The target is a bacterial DUF4258 domain-containing protein.

Target sequence: MARATKISNVLQKVRESVSSGRYYDTSHASQRKTERNIALPHVLYVLKNGYHEKKKDEFKSEYNDWTYAIRGKTIDGRDIRIAVAFDEHDMLIITVIEIKVSQR

Starting nanobody, numbered sequentially along the chain: EVQLVESGGGLVQPGGSLRLSCAASGVTFDIILMGWFRQAPGKGREFVATHREGMSGPRTNYADSVKGRFTISRDNAGNSVYLQMNSLRAEDTAVYYCLFKIDSGGSYYSYDKYWGQGTQVTVSS

All structures and binding effects described here are computed, and none comes from a measurement.

## R59Y/S107L

From what the model says, R59Y/S107L likely diminishes binding greatly. In the starting design, R59 in CDR2 hydrogen-bonds to the backbone of target G21 and Y23 and forms a salt bridge with D25, while S107 in CDR3 only grazes the target. The variant cannot be placed reliably and is dropped. Tyrosine lacks arginine's charge and multiple donors, a plausible cause, though the leucine may contribute.

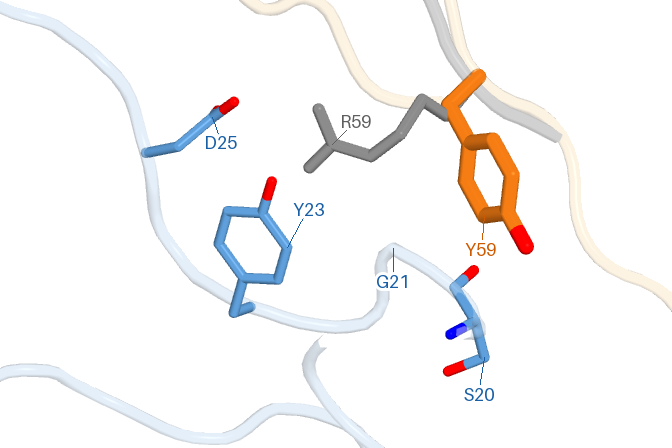
R59Y laid onto the earlier pose near target G21, Y23 and D25, with the old side chain gray, the new one orange and target residues blue. Here and below, any dashes link polar atoms that lie close in one sampled model; some don't hold up in repeat predictions, and the text doesn't count them.

## Y108L/S110Y

In silico, the Y108L/S110Y variant's affinity declines relative to the parent sequence, and its position on the target is uncertain. Y108 in CDR3 lies against target K60, Y63, T67, A85 and I94 and hydrogen-bonds to D65, whereas S110 makes little contact. A smaller leucine with no hydroxyl may serve that broad patch poorly, but the two effects cannot be separated.

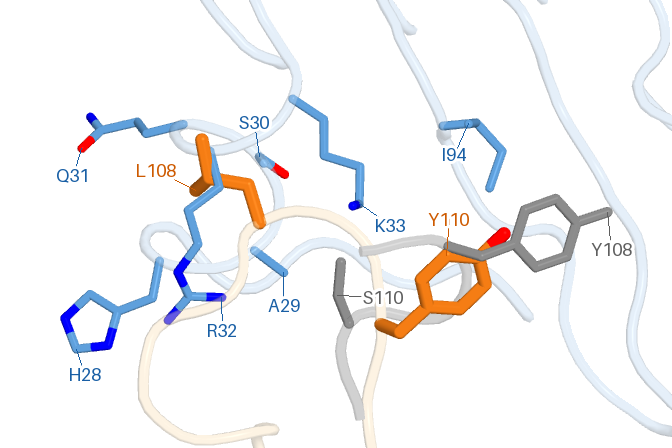
Y108L/S110Y laid onto the earlier pose, with target H28 through K33 and I94.

## D30M/S110D

Applied to this binder, D30M/S110D is predicted to be detrimental to binding. D30 in CDR1 has no lasting contact, and S110 only brushes target Y24, A29, R32 and K33. The basic neighbors might seem to suit aspartate, yet no dependable pose emerges. The contacts do not explain the loss, and the parent sequence stays.

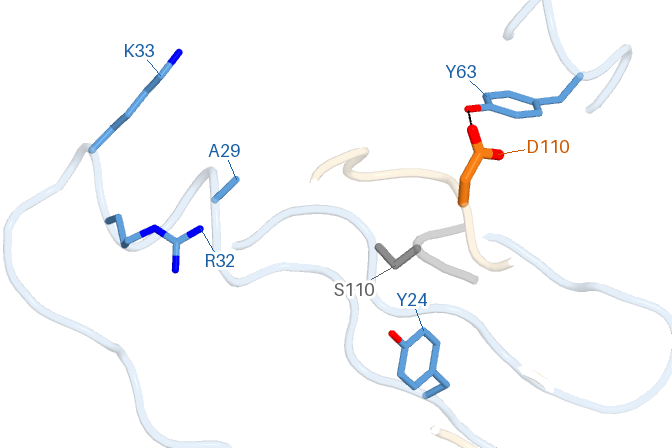
S110D with target Y24, A29, R32, K33 and Y63.

## R52Y/S110W

Relative to the parent sequence, R52Y/S110W makes the modelled interaction stronger. In CDR2, Y52 trades arginine's salt bridge with target D90 for a hydrogen bond to it, and rests against both D90 and Y24. In CDR3, W110 covers target Y63, D65, A85 and L92, a surface serine does not engage.

The pose shifts: binder L33 meets target Y24 and binder D103 bonds to target S27, while binder Y108 and Y109 lose their hydrogen bonds to target D65. Burying more surface under aromatic rings probably outweighs these losses, though neither substitution is tested alone. This variant becomes the parent sequence.

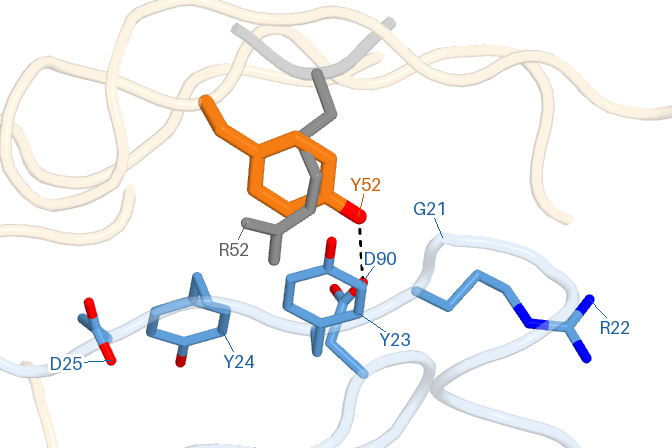
R52Y with target G21 through D25 and D90.

## K113A

The computed outcome for K113A against the parent sequence is flat for binding. Alanine removes a salt bridge between CDR3 and target E88, and binder Y109 and W110 lose contact with target K60 and D65, respectively. The bridge seems to add little, as is common where water competes for the charges. K113 is retained.

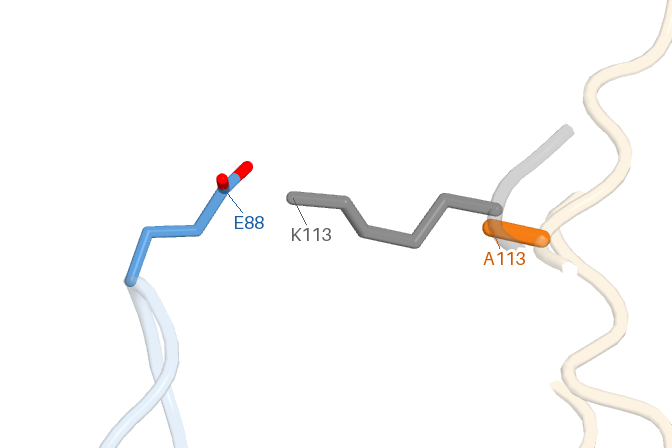
K113A with target E88.

## I32L

The change is I32L, and the predicted verdict is stabilizing for binding. This CDR1 position touches target Y24 both before and after, so the contacts do not account for the gain. Leucine branches farther from the backbone than isoleucine and may fit the ring more comfortably. L32 is carried into the parent sequence.

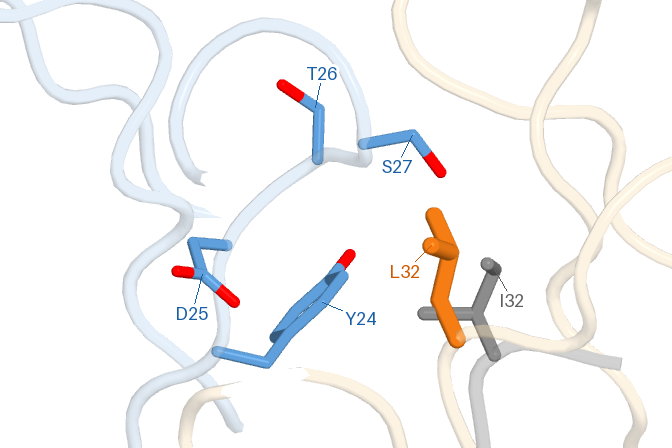
I32L with target Y24, D25, T26 and S27.

## L33I/Y111S

According to the model, L33I/Y111S likely weakens binding severely, leaving no trustworthy pose. L33 in CDR1 leans on target Y24, and Y111 in CDR3 lies against L92 and hydrogen-bonds to D87. Serine is probably too short for either role of the tyrosine, although the altered branching at position 33 could also matter.

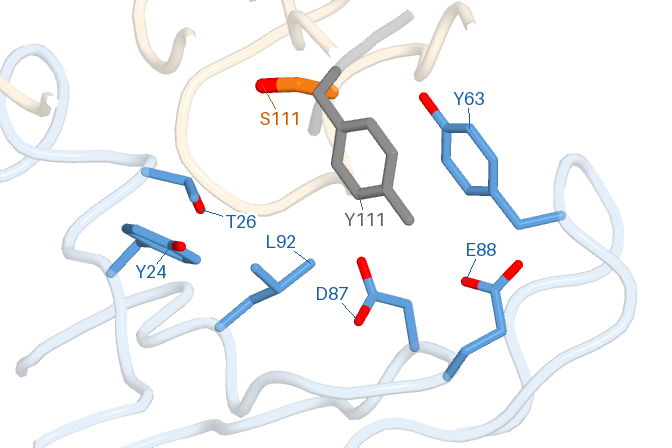
Y111S with target Y24, Y63, D87 and L92.

## L33Y/Y109F

In silico, affinity falls with L33Y/Y109F. Y33 keeps the contact with target Y24 and adds a hydrogen bond to D90. F109 in CDR3 settles against target H28 and I94, whereas the tyrosine only skims E62 and Y63. Binder S56, however, loses its hydrogen bond to target D25. The new contacts may come at the expense of CDR2's fit, and the variant is not kept.

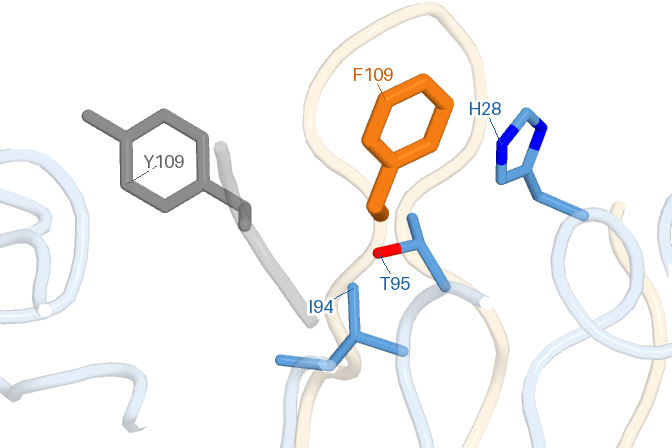
Y109F near target H28, I94 and T95, with the old binder laid onto the new pose.

## L32Y/Y109L

For this binder, L32Y/Y109L is predicted to be unfavorable for binding. Y32 retains target Y24, reaches T26 and hydrogen-bonds to the backbone of S27, while L109 bonds through its own backbone to target Y63. Meanwhile binder D103 loses a hydrogen bond to S27. The larger residue at 32 may disturb that neighborhood, but the missing ring at 109 could equally be responsible.

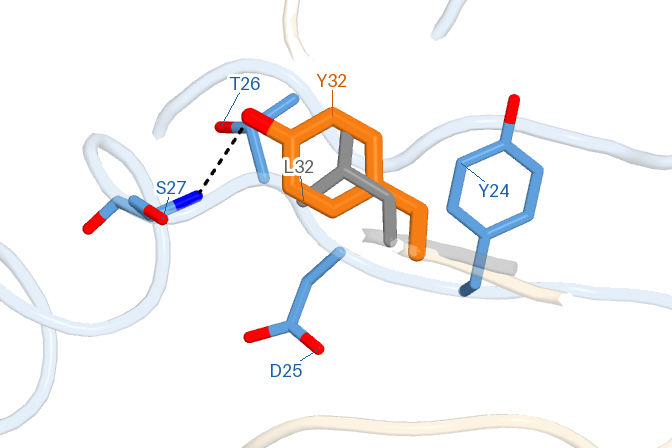
L32Y with target Y24 through S27.

## Y52S

Compared with the parent sequence, Y52S makes the predicted interaction much weaker. Serine still touches target Y24 but gives up Y23 and D90, including the hydrogen bond. The surroundings rearrange: binder M55 moves from target S30 to D25 and L40, and binder S56 and N61 lose their bonds to target D25 and the S20 backbone. This single substitution suggests that tyrosine both fills the site and positions CDR2, which a short hydroxyl side chain cannot do.

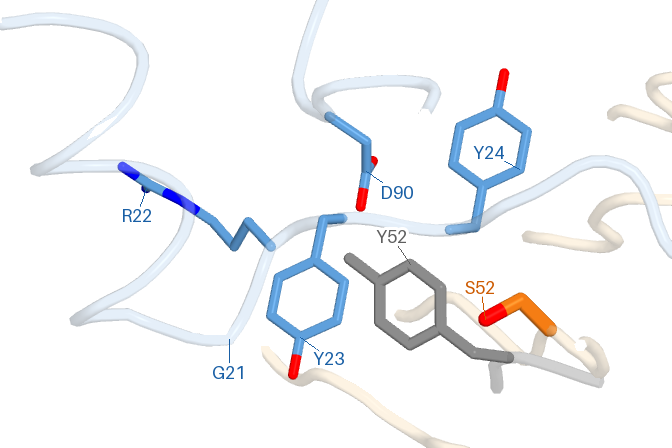
Y52S with target R22, Y23, Y24 and D90.

## D30Y/L33E

Computed against the parent sequence, D30Y/L33E comes out strongly negative for binding, with no settled placement. D30 now hydrogen-bonds to target S27, and L33 rests on Y24. Glutamate would put a negative charge beside that ring and near target D90, which is probably costly. The bulky tyrosine at 30 may add to the damage.

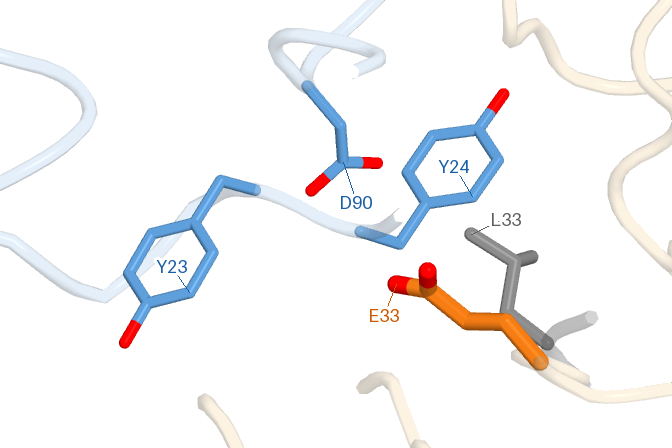
L33E laid onto the earlier pose, with target Y23, Y24 and D90.

## Y111L

For Y111L, the modelled verdict is destabilizing for binding. Leucine touches target Y24 in place of L92 and cannot form tyrosine's hydrogen bond to D87. Hydrophobic character alone appears insufficient here, and the site seems to prefer tyrosine's length, flat ring and polar tip. Y111 stays.

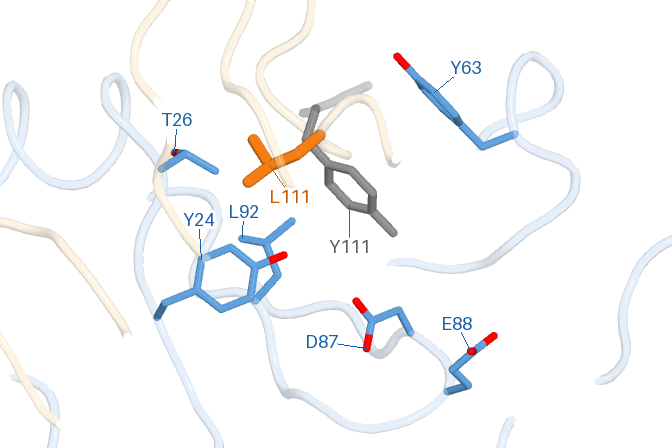
Y111L with target Y24, D87, E88 and L92.

## Y52E/Y111D

The model indicates that Y52E/Y111D likely reduces binding drastically, and it finds no convincing pose. In the parent sequence, these tyrosines hydrogen-bond to target D90 and D87, respectively. The substitutions remove both rings and aim carboxylates at carboxylates, so charge repulsion probably compounds the lost packing.

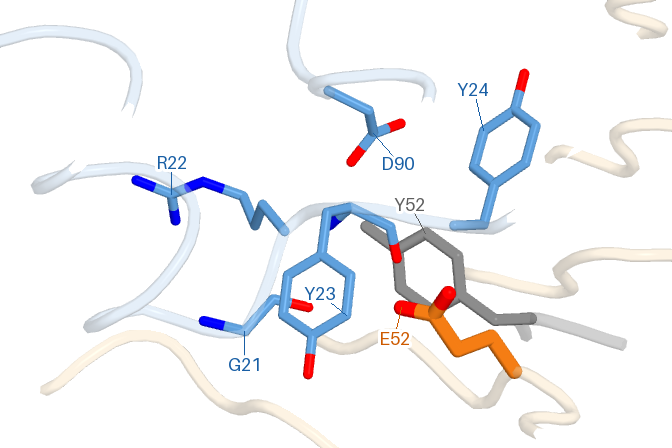
Y52E with target R22, Y23, Y24 and D90.

## Y52I/M55S

The in silico affinity of Y52I/M55S is lower than that of the parent sequence. I52 contacts target R22 instead of Y23, Y24 and D90, and S55 loses methionine's contact with target S30. Hydrogen bonds from binder S56, N61 and Y111 also disappear, despite some new packing nearby. The pattern resembles Y52S and again suggests a need for tyrosine, although M55S may share the blame.

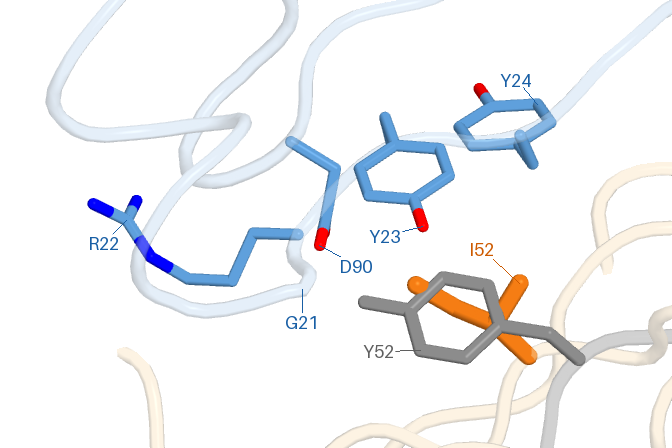
Y52I with target R22, Y23, Y24 and D90.

## L32F/D103E

Applied to the parent sequence, L32F/D103E is predicted to be highly detrimental to binding. L32 sits against target Y24, and D103 in CDR3 hydrogen-bonds to both the side chain and backbone of target S27. Both replacements keep the general chemistry but add size. The variant has no reliable pose, so crowding is only a possible explanation.

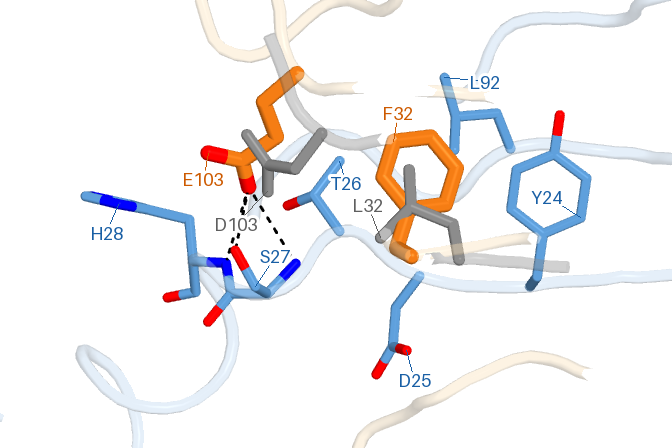
L32F/D103E with target Y24 through H28 and L92.

## D103N/Y108H

Against the parent sequence, D103N/Y108H makes the computed interaction stronger. N103, uncharged and about the size of aspartate, keeps a hydrogen bond to target S27 but not the one to its backbone. Y108 by now only brushes target Y63, whereas H108 makes backbone hydrogen bonds with T26 and H28, the latter main chain to main chain.

Binder S56 also gains contact with target Y23 and L40 and a backbone bond to D25. The benefit may come from a better-seated CDR3 more than from either side chain itself. Both substitutions enter the parent sequence.

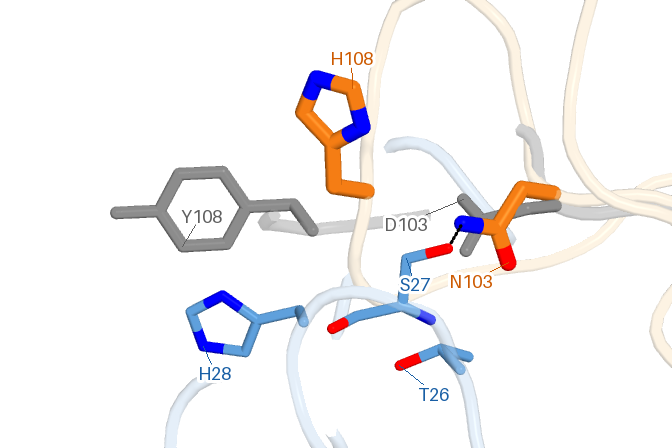
D103N/Y108H near target T26, S27 and H28, with the old binder laid onto the new pose.

## D30N

The calculation for D30N against the parent sequence is negative for binding. Asparagine does not maintain aspartate's hydrogen bond to target S27. Binder N103 also loses S27, binder H108 loses its main-chain bond to target H28, and binder S56 leaves target L40. The carboxylate, a stronger acceptor than an amide, appears to support a wider network, so D30 is retained.

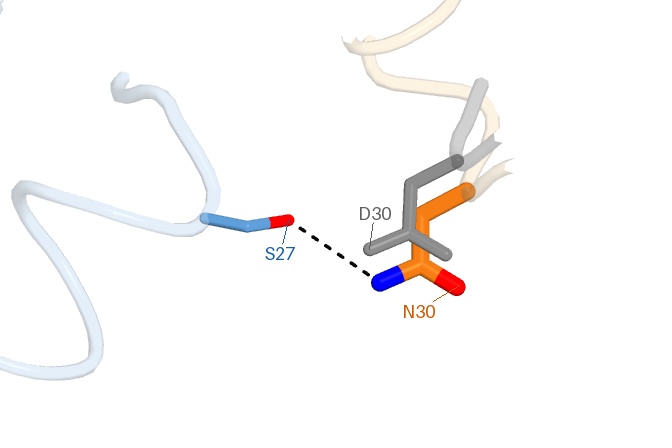
D30N with target S27.

## R59S/Y111W

The change is R59S/Y111W, and the predicted verdict is strongly destabilizing for binding, with the pose unresolved. R59 bonds to the backbone of target G21 and Y23, which serine is probably too short to reach. Y111 lies against target D87 and L92, where tryptophan may be too wide. Either could explain the result.

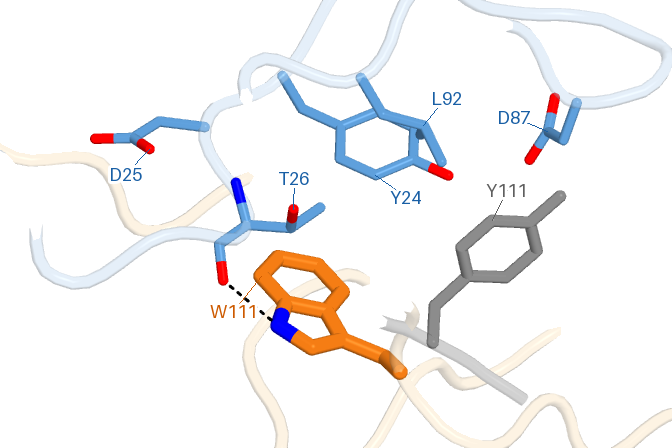
Y111W with target Y24, D87 and L92.

## R59K/N103F

From what the model says, R59K/N103F likely lowers binding sharply, and the binder cannot be placed with confidence. Lysine keeps the charge but lacks the flat guanidinium with which arginine bridges the backbone of target G21 and Y23. Phenylalanine adds bulk and cannot replace N103's hydrogen bond to target S27. Both losses are plausible, and the parent sequence is unchanged.

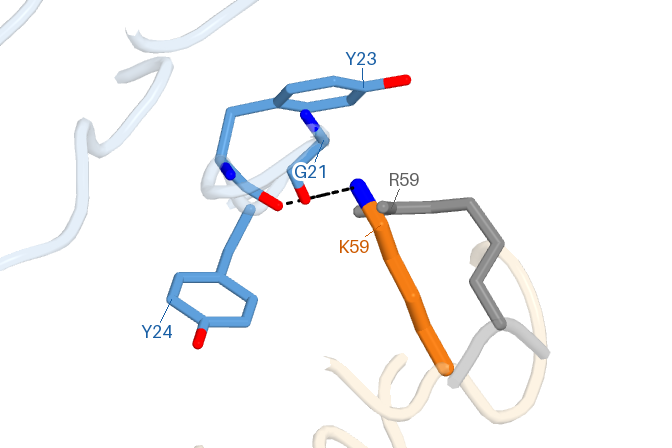
R59K with target G21, Y23 and Y24.

## What the target favors

The best design carries I32L/R52Y/D103N/Y108H/S110W. It is predicted to bind far better than the starting nanobody, with moderate confidence in the modelled interface.

Final sequence: EVQLVESGGGLVQPGGSLRLSCAASGVTFDILLMGWFRQAPGKGREFVATHYEGMSGPRTNYADSVKGRFTISRDNAGNSVYLQMNSLRAEDTAVYYCLFKINSGGSHYWYDKYWGQGTQVTVSS

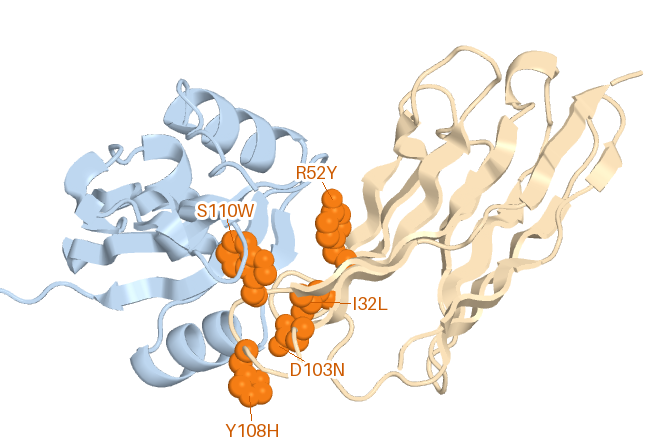
The final complex, with the target pale blue, the binder pale orange and side chains that differ from the start as orange spheres.

The predictions favor close packing around target Y24 by binder L32, L33 and Y52. Leucine suits position 32 better than isoleucine, and tyrosine at 52 also reaches target Y23 and D90. In CDR3, they favor a broad ring such as W110 over target Y63, D65, T67, A85, L92 and I94, with Y111 against D87 and L92 and Y109 against H28 and I94. The case for W110 rests on a paired substitution.

Along target S20 to H28, the predictions favor well-placed hydrogen bonds. Binder N61 and R59 engage the backbone of target S20, G21 and Y23, binder S56 meets target D25, and the backbone of binder H108 meets target T26 and H28. Target S27 takes compact polar partners, binder D30 and N103. Binder K101, never varied, pairs with target D87 and D90, while the salt bridge from binder K113 to target E88 appears dispensable.

The predictions argue against giving up Y52, Y111 or the carboxylate at 30, each supported by a single substitution. On the weaker evidence of paired changes, they also disfavor replacing R59, enlarging positions 32 and 103, and placing acidic side chains near target D87 and D90.